The starting design is a 77-residue helical minibinder set against an L,D-TPase catalytic domain-containing protein from Verrucomicrobiota. All structures and binding changes described here are computed predictions rather than experimental observations.

Target sequence: MDELPKKIVSVCNELKVRPTQHLIYVSIARQRLYLFNGGKLEKEYAASTSRNPPSCVEGSLGTPTGLHKIDGKIGGGEPLGTVFRGRKPCGTVGDQPPEERAKNLITTRIMRLRGLEDGKNSGGNLDTYARFVYIHGTNREDRLGTPDSHGCVLLSNSGVAELFDLVEDNSIVFISED

Starting binder sequence: VSDNITDEDIPYLVHEVQRAARRRAARAARRGLDPDGPGGFNPLRDPDYAYFRANADRMSPKDMAELLDRTLRRILQ

The binder rests mostly on target loops. Its first helix runs from target Arg85, Gly86 and Lys103 past His150 to Leu61 and Gly59. From the second helix, binder Tyr49 and Arg53 engage target Glu58. Further along, binder Asp57 forms a salt bridge with target Arg112, and binder Pro61 lies against target Gly86. Every mutation is in the binder, and each variant is compared with the template, meaning the best design so far.

## Position 12

Q: What does Tyr12Ile do in the first helix?

A: It is predicted to improve binding, and the variant becomes the template. Tyrosine hydrogen-bonds to target Arg51 and His150 and rests against Leu61 and His150. Isoleucine keeps only the packing against His150, while binder His15 gains contact with target Gly59. A smaller side chain may let the helix settle better, though the contacts alone do not explain the gain.

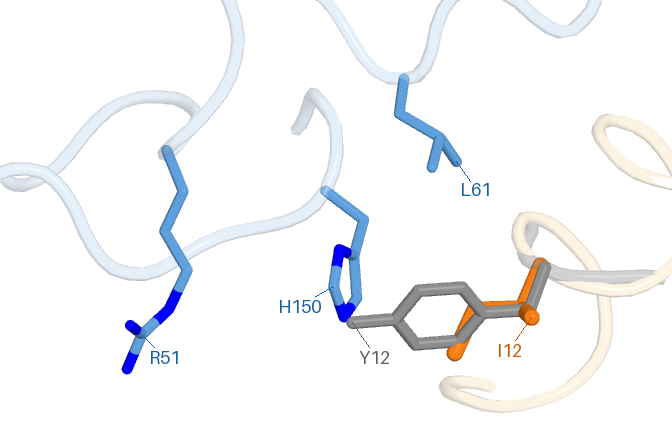
Tyr12Ile near target Arg51, Leu61 and His150, with the old side chain gray, the new one orange and target residues blue. Dashes in these pictures mark polar contacts in a single prediction; the text goes by what most predictions agree on, which may be fewer bonds.

## Positions 57 and 59

Q: How do the loop mutations Asp57Tyr and Met59Pro fare?

A: They are predicted to be strongly deleterious, and the variant cannot be placed reliably on the target. Tyrosine cannot replace the salt bridge from binder Asp57 to target Arg112, and proline may distort a loop whose backbone hydrogen-bonds to target Arg87. Either could be responsible.

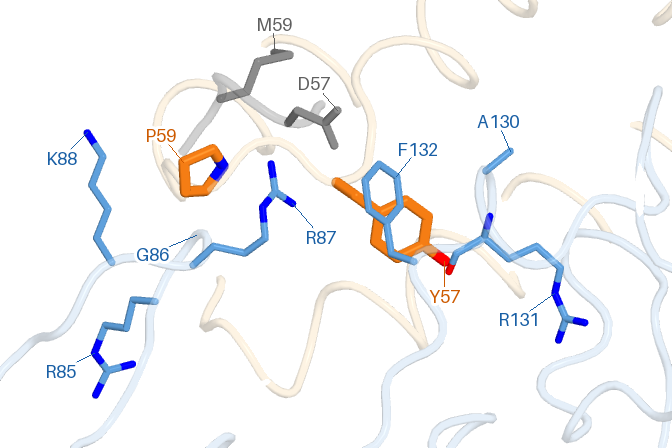
Asp57Tyr and Met59Pro, overlaid on the template's pose, near target Gly86, Arg87 and Phe132.

## Positions 14 and 61

Q: What follows from Val14Tyr in the first helix and Pro61Phe in the third?

A: The pair is predicted to impair binding severely, leaving no dependable binding mode. Binder Val14 only grazes target Glu58 and Gly59, while binder Pro61 sits against target Gly86. One or both sites may lack room for an aromatic ring.

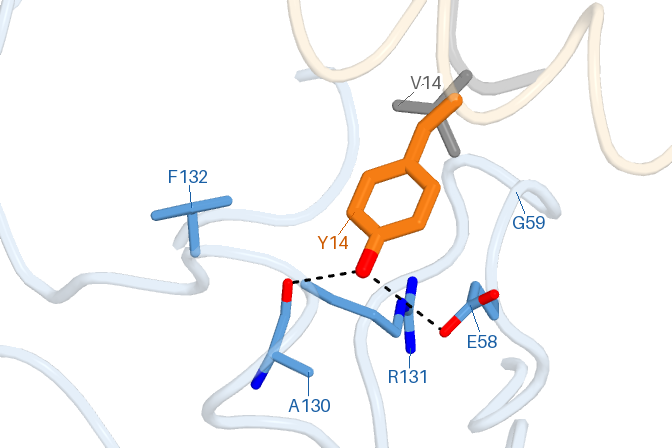
Val14Tyr beside target Glu58, Gly59 and Phe132.

## Position 49

Q: How does Tyr49Leu in the second helix affect binding?

A: It is predicted to diminish binding. Tyrosine lies against target Glu58 and hydrogen-bonds to it, whereas leucine makes no lasting contact. Contacts near the binder's N-terminus also shift, but the likeliest cause is that leucine lacks the reach and the hydroxyl to engage a carboxylate.

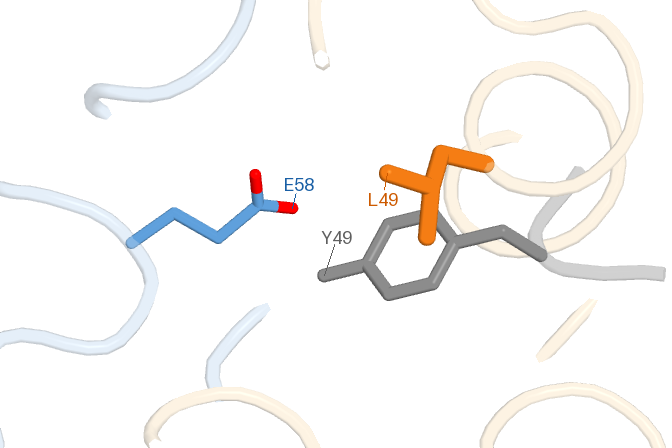
Tyr49Leu with target Glu58.

## Positions 4 and 8

Q: What happens with Asn4Tyr in the N-terminal loop and Glu8Asp in the first helix?

A: Together they are predicted to boost binding greatly, and both enter the template. The backbone hydrogen bond at position 4 moves from target Lys103 to Arg85, and the new ring lies against target Arg85, Pro97 and Glu100. Binder Asp8 keeps the hydrogen bond that glutamate makes to target His150 and adds contact with target Ile106. Binder Asp7 trades its contacts with target Arg85, Gly86 and Ile106 for a salt bridge to Arg87. The added packing and charge pairing plausibly help, but neither mutation can be credited alone.

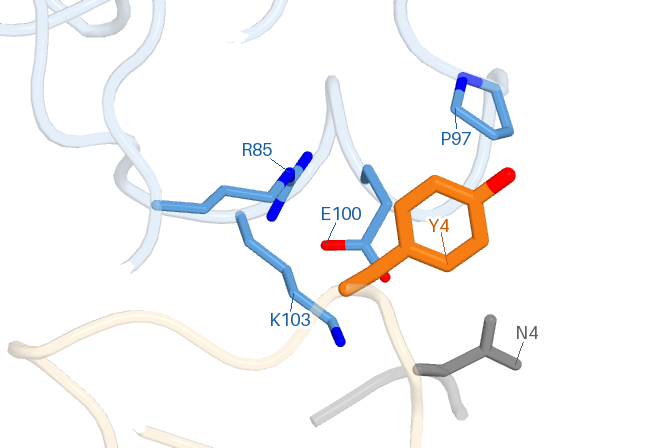
Asn4Tyr among target Arg85, Pro97, Glu100 and Lys103.

## Positions 4 and 12

Q: What is the effect of Tyr4Phe with Ile12Lys?

A: The combination is predicted to be deleterious. Phenylalanine retains the contacts of tyrosine, and lysine still leans on target His150, but binder Asp8 loses its hydrogen bond to that histidine. A positive charge one helical turn away may draw the aspartate aside, although the missing hydroxyl could also matter.

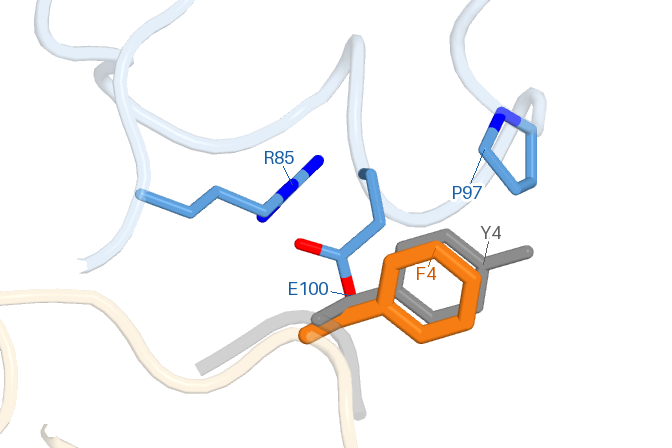
Tyr4Phe beside target Arg85, Pro97 and Glu100.

## Positions 10 and 61

Q: How does the binder respond to Ile10Lys in the first helix together with Pro61Val?

A: These mutations are predicted to diminish binding sharply. Like isoleucine, lysine lies against target Phe132, and it adds a hydrogen bond to target Tyr134, but placing a charge among aromatic rings may be costly. Valine only brushes target Gly86, where proline fits closely. Binder Tyr4 also loses its backbone bond to target Arg85 and its contact with Pro97.

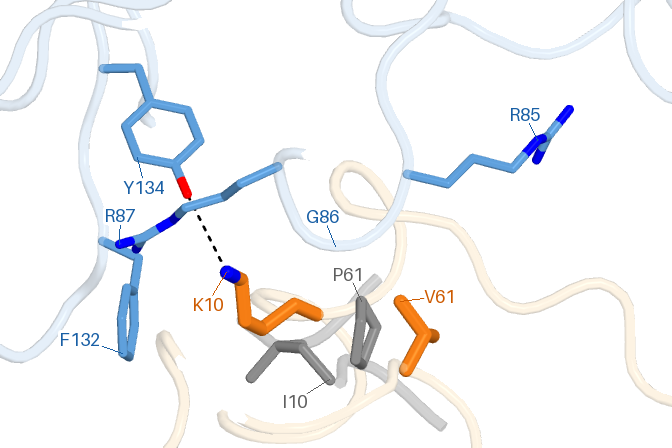
Ile10Lys and Pro61Val with target Gly86, Phe132 and Tyr134.

## Positions 8 and 49

Q: What comes of combining Asp8Leu and Tyr49Lys?

A: The result is predicted to be highly deleterious. Binder Asp8 engages target Ile106 and His150, and binder Tyr49 engages target Glu58. Neither replacement holds a stable contact, even though lysine could in principle pair with glutamate. The binder sits differently, perhaps because it loses polar anchors on separate helices.

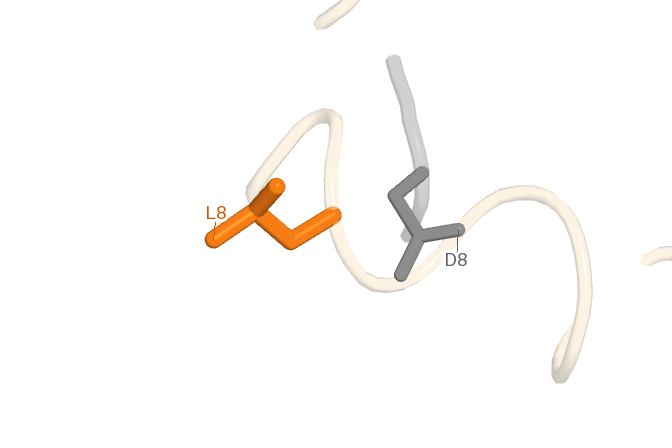
Asp8Leu, with the template overlaid on the variant's pose and no target residue near enough to draw.

## Position 7

Q: What does lengthening a first-helix side chain through Asp7Glu do?

A: It is predicted to impair binding. Glutamate preserves the salt bridge to target Arg87 and the hydrogen bond to Tyr134, and also reaches target Phe132 and the backbone of Gly86 and Arg87. However, hydrogen bonds disappear between binder Asp8 and target His150, and between the backbone of binder Met59 and target Arg87. The extra length seems to be accommodated at the expense of other interactions.

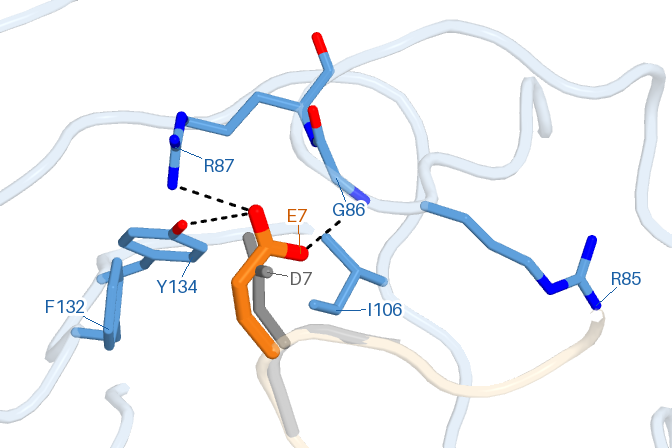
Asp7Glu among target Gly86, Arg87, Phe132 and Tyr134.

## Positions 53 and 61

Q: How do Arg53Ala in the second helix and Pro61Asp in the third perform?

A: They are predicted to impair binding greatly, and no trustworthy placement emerges. Alanine cannot supply the arginine's salt bridge to target Glu58 or its hydrogen bond to the backbone of target Gly124. Aspartate puts a charge where proline meets target Gly86, which may add to the cost.

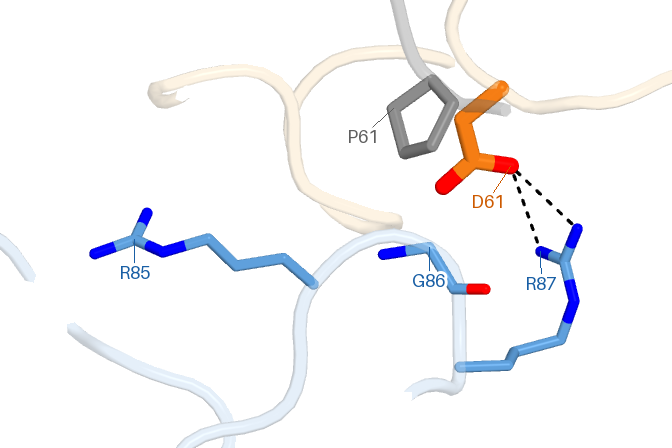
Pro61Asp near target Arg85, Gly86 and Arg87.

## Positions 12 and 53

Q: What if Ile12Lys is paired with Arg53Lys?

A: This variant is predicted to diminish binding. Binder Lys53 maintains the salt bridge to target Glu58 but not the bond to the Gly124 backbone, suggesting that arginine offers more than charge. Binder Lys12 still contacts target His150, yet binder Asp8 again loses its hydrogen bond there. That recurrence casts suspicion on Ile12Lys without isolating it.

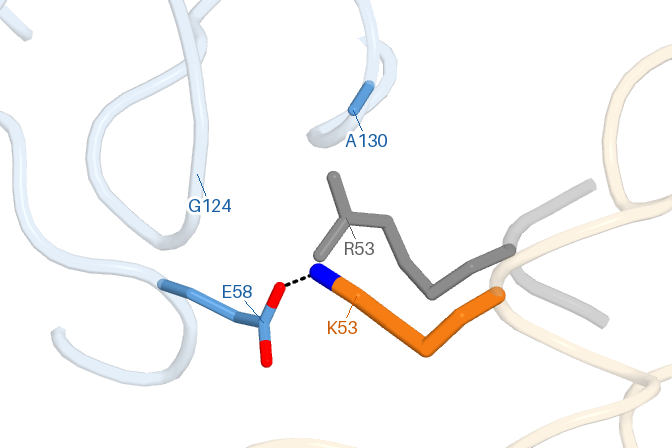
Arg53Lys with target Glu58, Gly124 and Ala130.

## Positions 5 and 14

Q: Where do Ile5Val in the N-terminal loop and Val14Thr in the first helix lead?

A: They are predicted to be deleterious. Position 5 only skims target Arg85 with either residue. In this template binder Val14 rests against target Glu58, whereas the more polar threonine merely grazes target Gly59. The lost packing may contribute, but the contacts offer little further explanation.

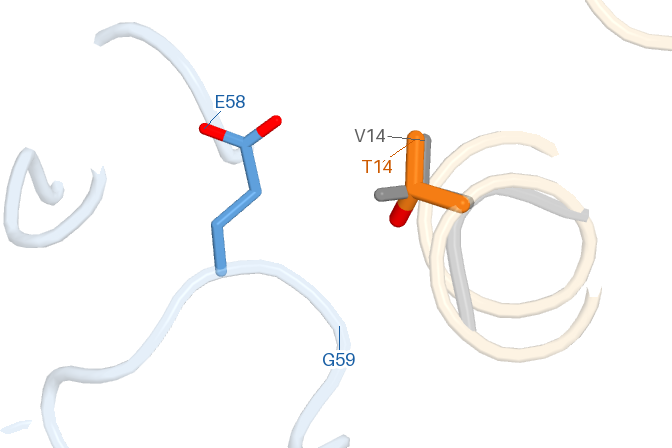
Val14Thr beside target Glu58 and Gly59.

## Positions 18 and 59

Q: What results from Gln18Met in the first helix and the loop mutation Met59Asp?

A: The pair is predicted to diminish binding drastically, with no reliable arrangement of the complex. Binder Gln18 is only lightly in touch with target Glu58 and Gly59, and binder Met59 bonds to target Arg87 through its backbone. Aspartate might reshape the loop, but these contacts do not account for so large an effect.

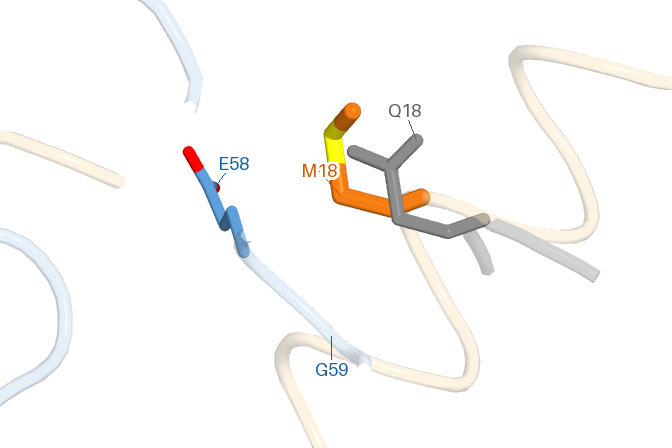
Gln18Met near target Glu58 and Gly59.

## Positions 4 and 61

Q: How does the variant with Tyr4Trp and Pro61Gly compare?

A: Its mutations are predicted to impair binding. Tryptophan reproduces the tyrosine's contacts with target Arg85, Pro97 and Glu100 and finds no new partner. Glycine scarcely reaches target Gly86 and, being more flexible than proline, may loosen the start of the third helix.

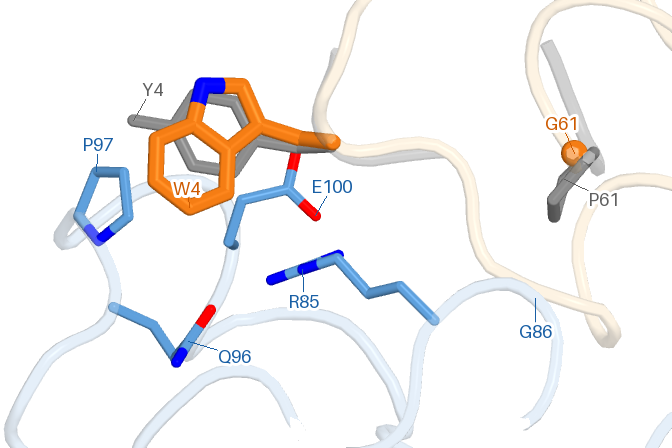
Tyr4Trp and Pro61Gly with target Arg85, Gly86, Pro97 and Glu100.

## Positions 11 and 44

Q: What do Pro11Met in the first helix and the loop mutation Leu44Tyr do?

A: They are predicted to be beneficial, and both join the template. Leucine has no persistent contact in the preceding template, whereas tyrosine hydrogen-bonds to target Glu58 and lies against Glu58 and Asn125. Like proline, methionine brushes target Leu61 and Arg131, but it also extends lightly toward Phe132, Val133 and the His150 to Cys152 stretch. Nearby contacts rearrange, with binder Asp8 now packing against target His150 instead of Ile106. The gain could come from the new tyrosine contacts, better filling of space or a more regular helix.

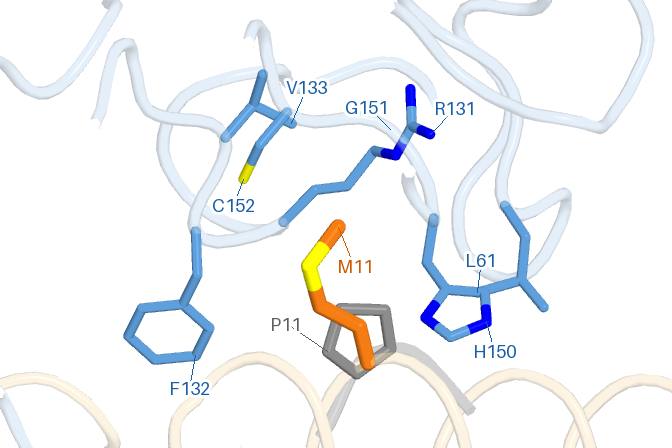
Pro11Met among target Leu61, Arg131, Phe132, His150 and Cys152.

## Positions 53 and 61 again

Q: What is the outcome of Arg53Asn with Pro61Phe?

A: This pairing is predicted to be strongly deleterious. The short, neutral asparagine gives up the arginine's hold on target Glu58 and Gly124, and binder Tyr4 loses its backbone bond to target Arg85. Phenylalanine still lies against target Gly86, so the missing arginine is the more visible explanation, though both mutations may contribute.

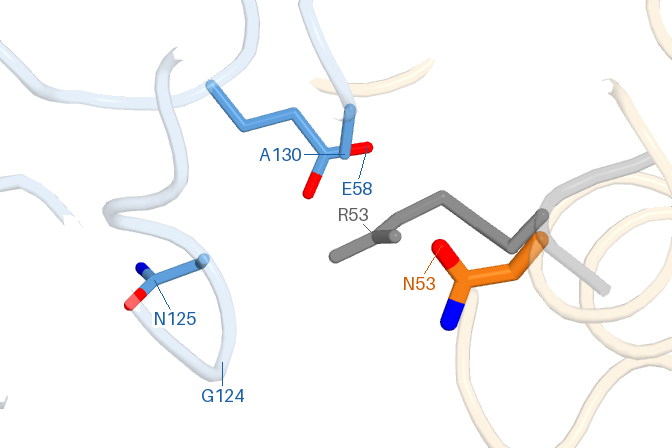
Arg53Asn with target Glu58, Gly124 and Asn125.

## Positions 5 and 59

Q: How do the acidic loop mutations Ile5Asp and Met59Glu play out?

A: They are predicted to diminish binding. Aspartate turns a glancing contact with target Arg85 into a salt bridge, but sits near the like charge of target Glu100. Binder Tyr4 loses its hold on target Arg85 and Pro97, while position 59 remains at the fringe of target Arg87. Repulsion and the lost tyrosine contacts may outweigh the new charge pair.

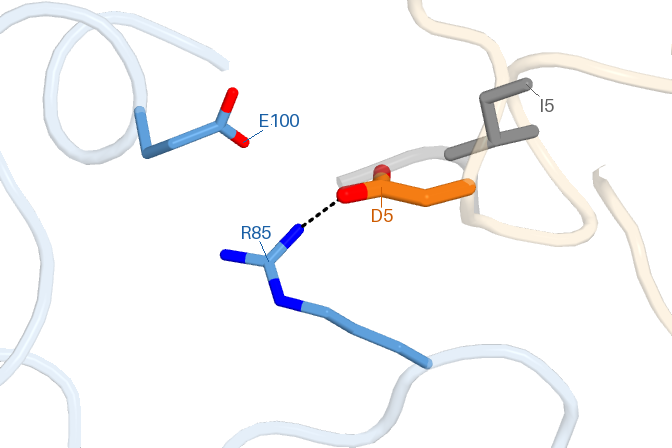
Ile5Asp near target Arg85 and Glu100.

## The resulting design

The best design carries Asn4Tyr, Glu8Asp, Pro11Met, Tyr12Ile and Leu44Tyr. Together these are predicted to improve binding greatly over the start, and the interface is modelled with confidence.

Final binder sequence: VSDYITDDDIMILVHEVQRAARRRAARAARRGLDPDGPGGFNPYRDPDYAYFRANADRMSPKDMAELLDRTLRRILQ

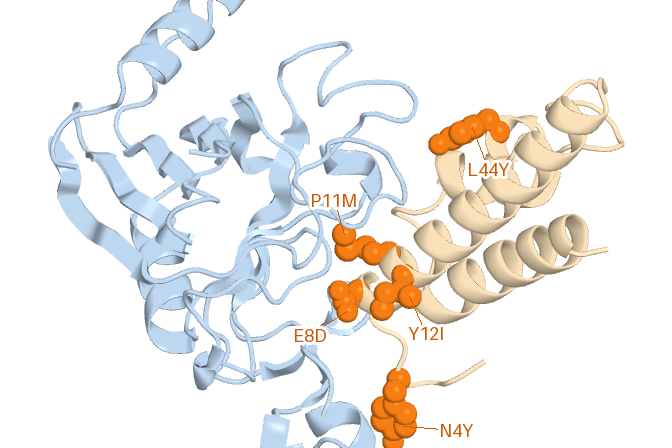
The whole final complex, with the target pale blue, the binder pale orange and side chains that differ from the start as orange spheres.

## What this target wants from a binder

The predictions favor surrounding target Glu58 with long hydrogen-bond donors: binder Tyr44, Tyr49 and Arg53, the last also reaching the backbone of target Gly124. They favor an aromatic ring at binder position 4, tyrosine in the best design, against target Arg85, Pro97 and Glu100. Short acidic side chains suit the polar sites, with binder Asp7 meeting target Arg87 and Tyr134, Asp8 meeting target His150, Asp9 meeting target Lys103 and Asp57 meeting target Arg112.

Nonpolar residues complete the modelled interface. Binder Ile10, Phe52, Ala56 and Met64 gather around target Phe132, binder Ile12 lies against target His150 with binder Met11 close by, and binder Pro61 fits against target Gly86.

The predictions argue most directly against lengthening binder Asp7 or replacing binder Tyr49 with leucine. Less certainly, because the evidence comes from paired mutations, they disfavor replacing binder Val14, Arg53, Met59 or Pro61, or placing lysine at position 10 or 12, leucine at 8 or aspartate at 5. They also disfavor adding a hydrogen bond or salt bridge when it comes at the cost of established contacts.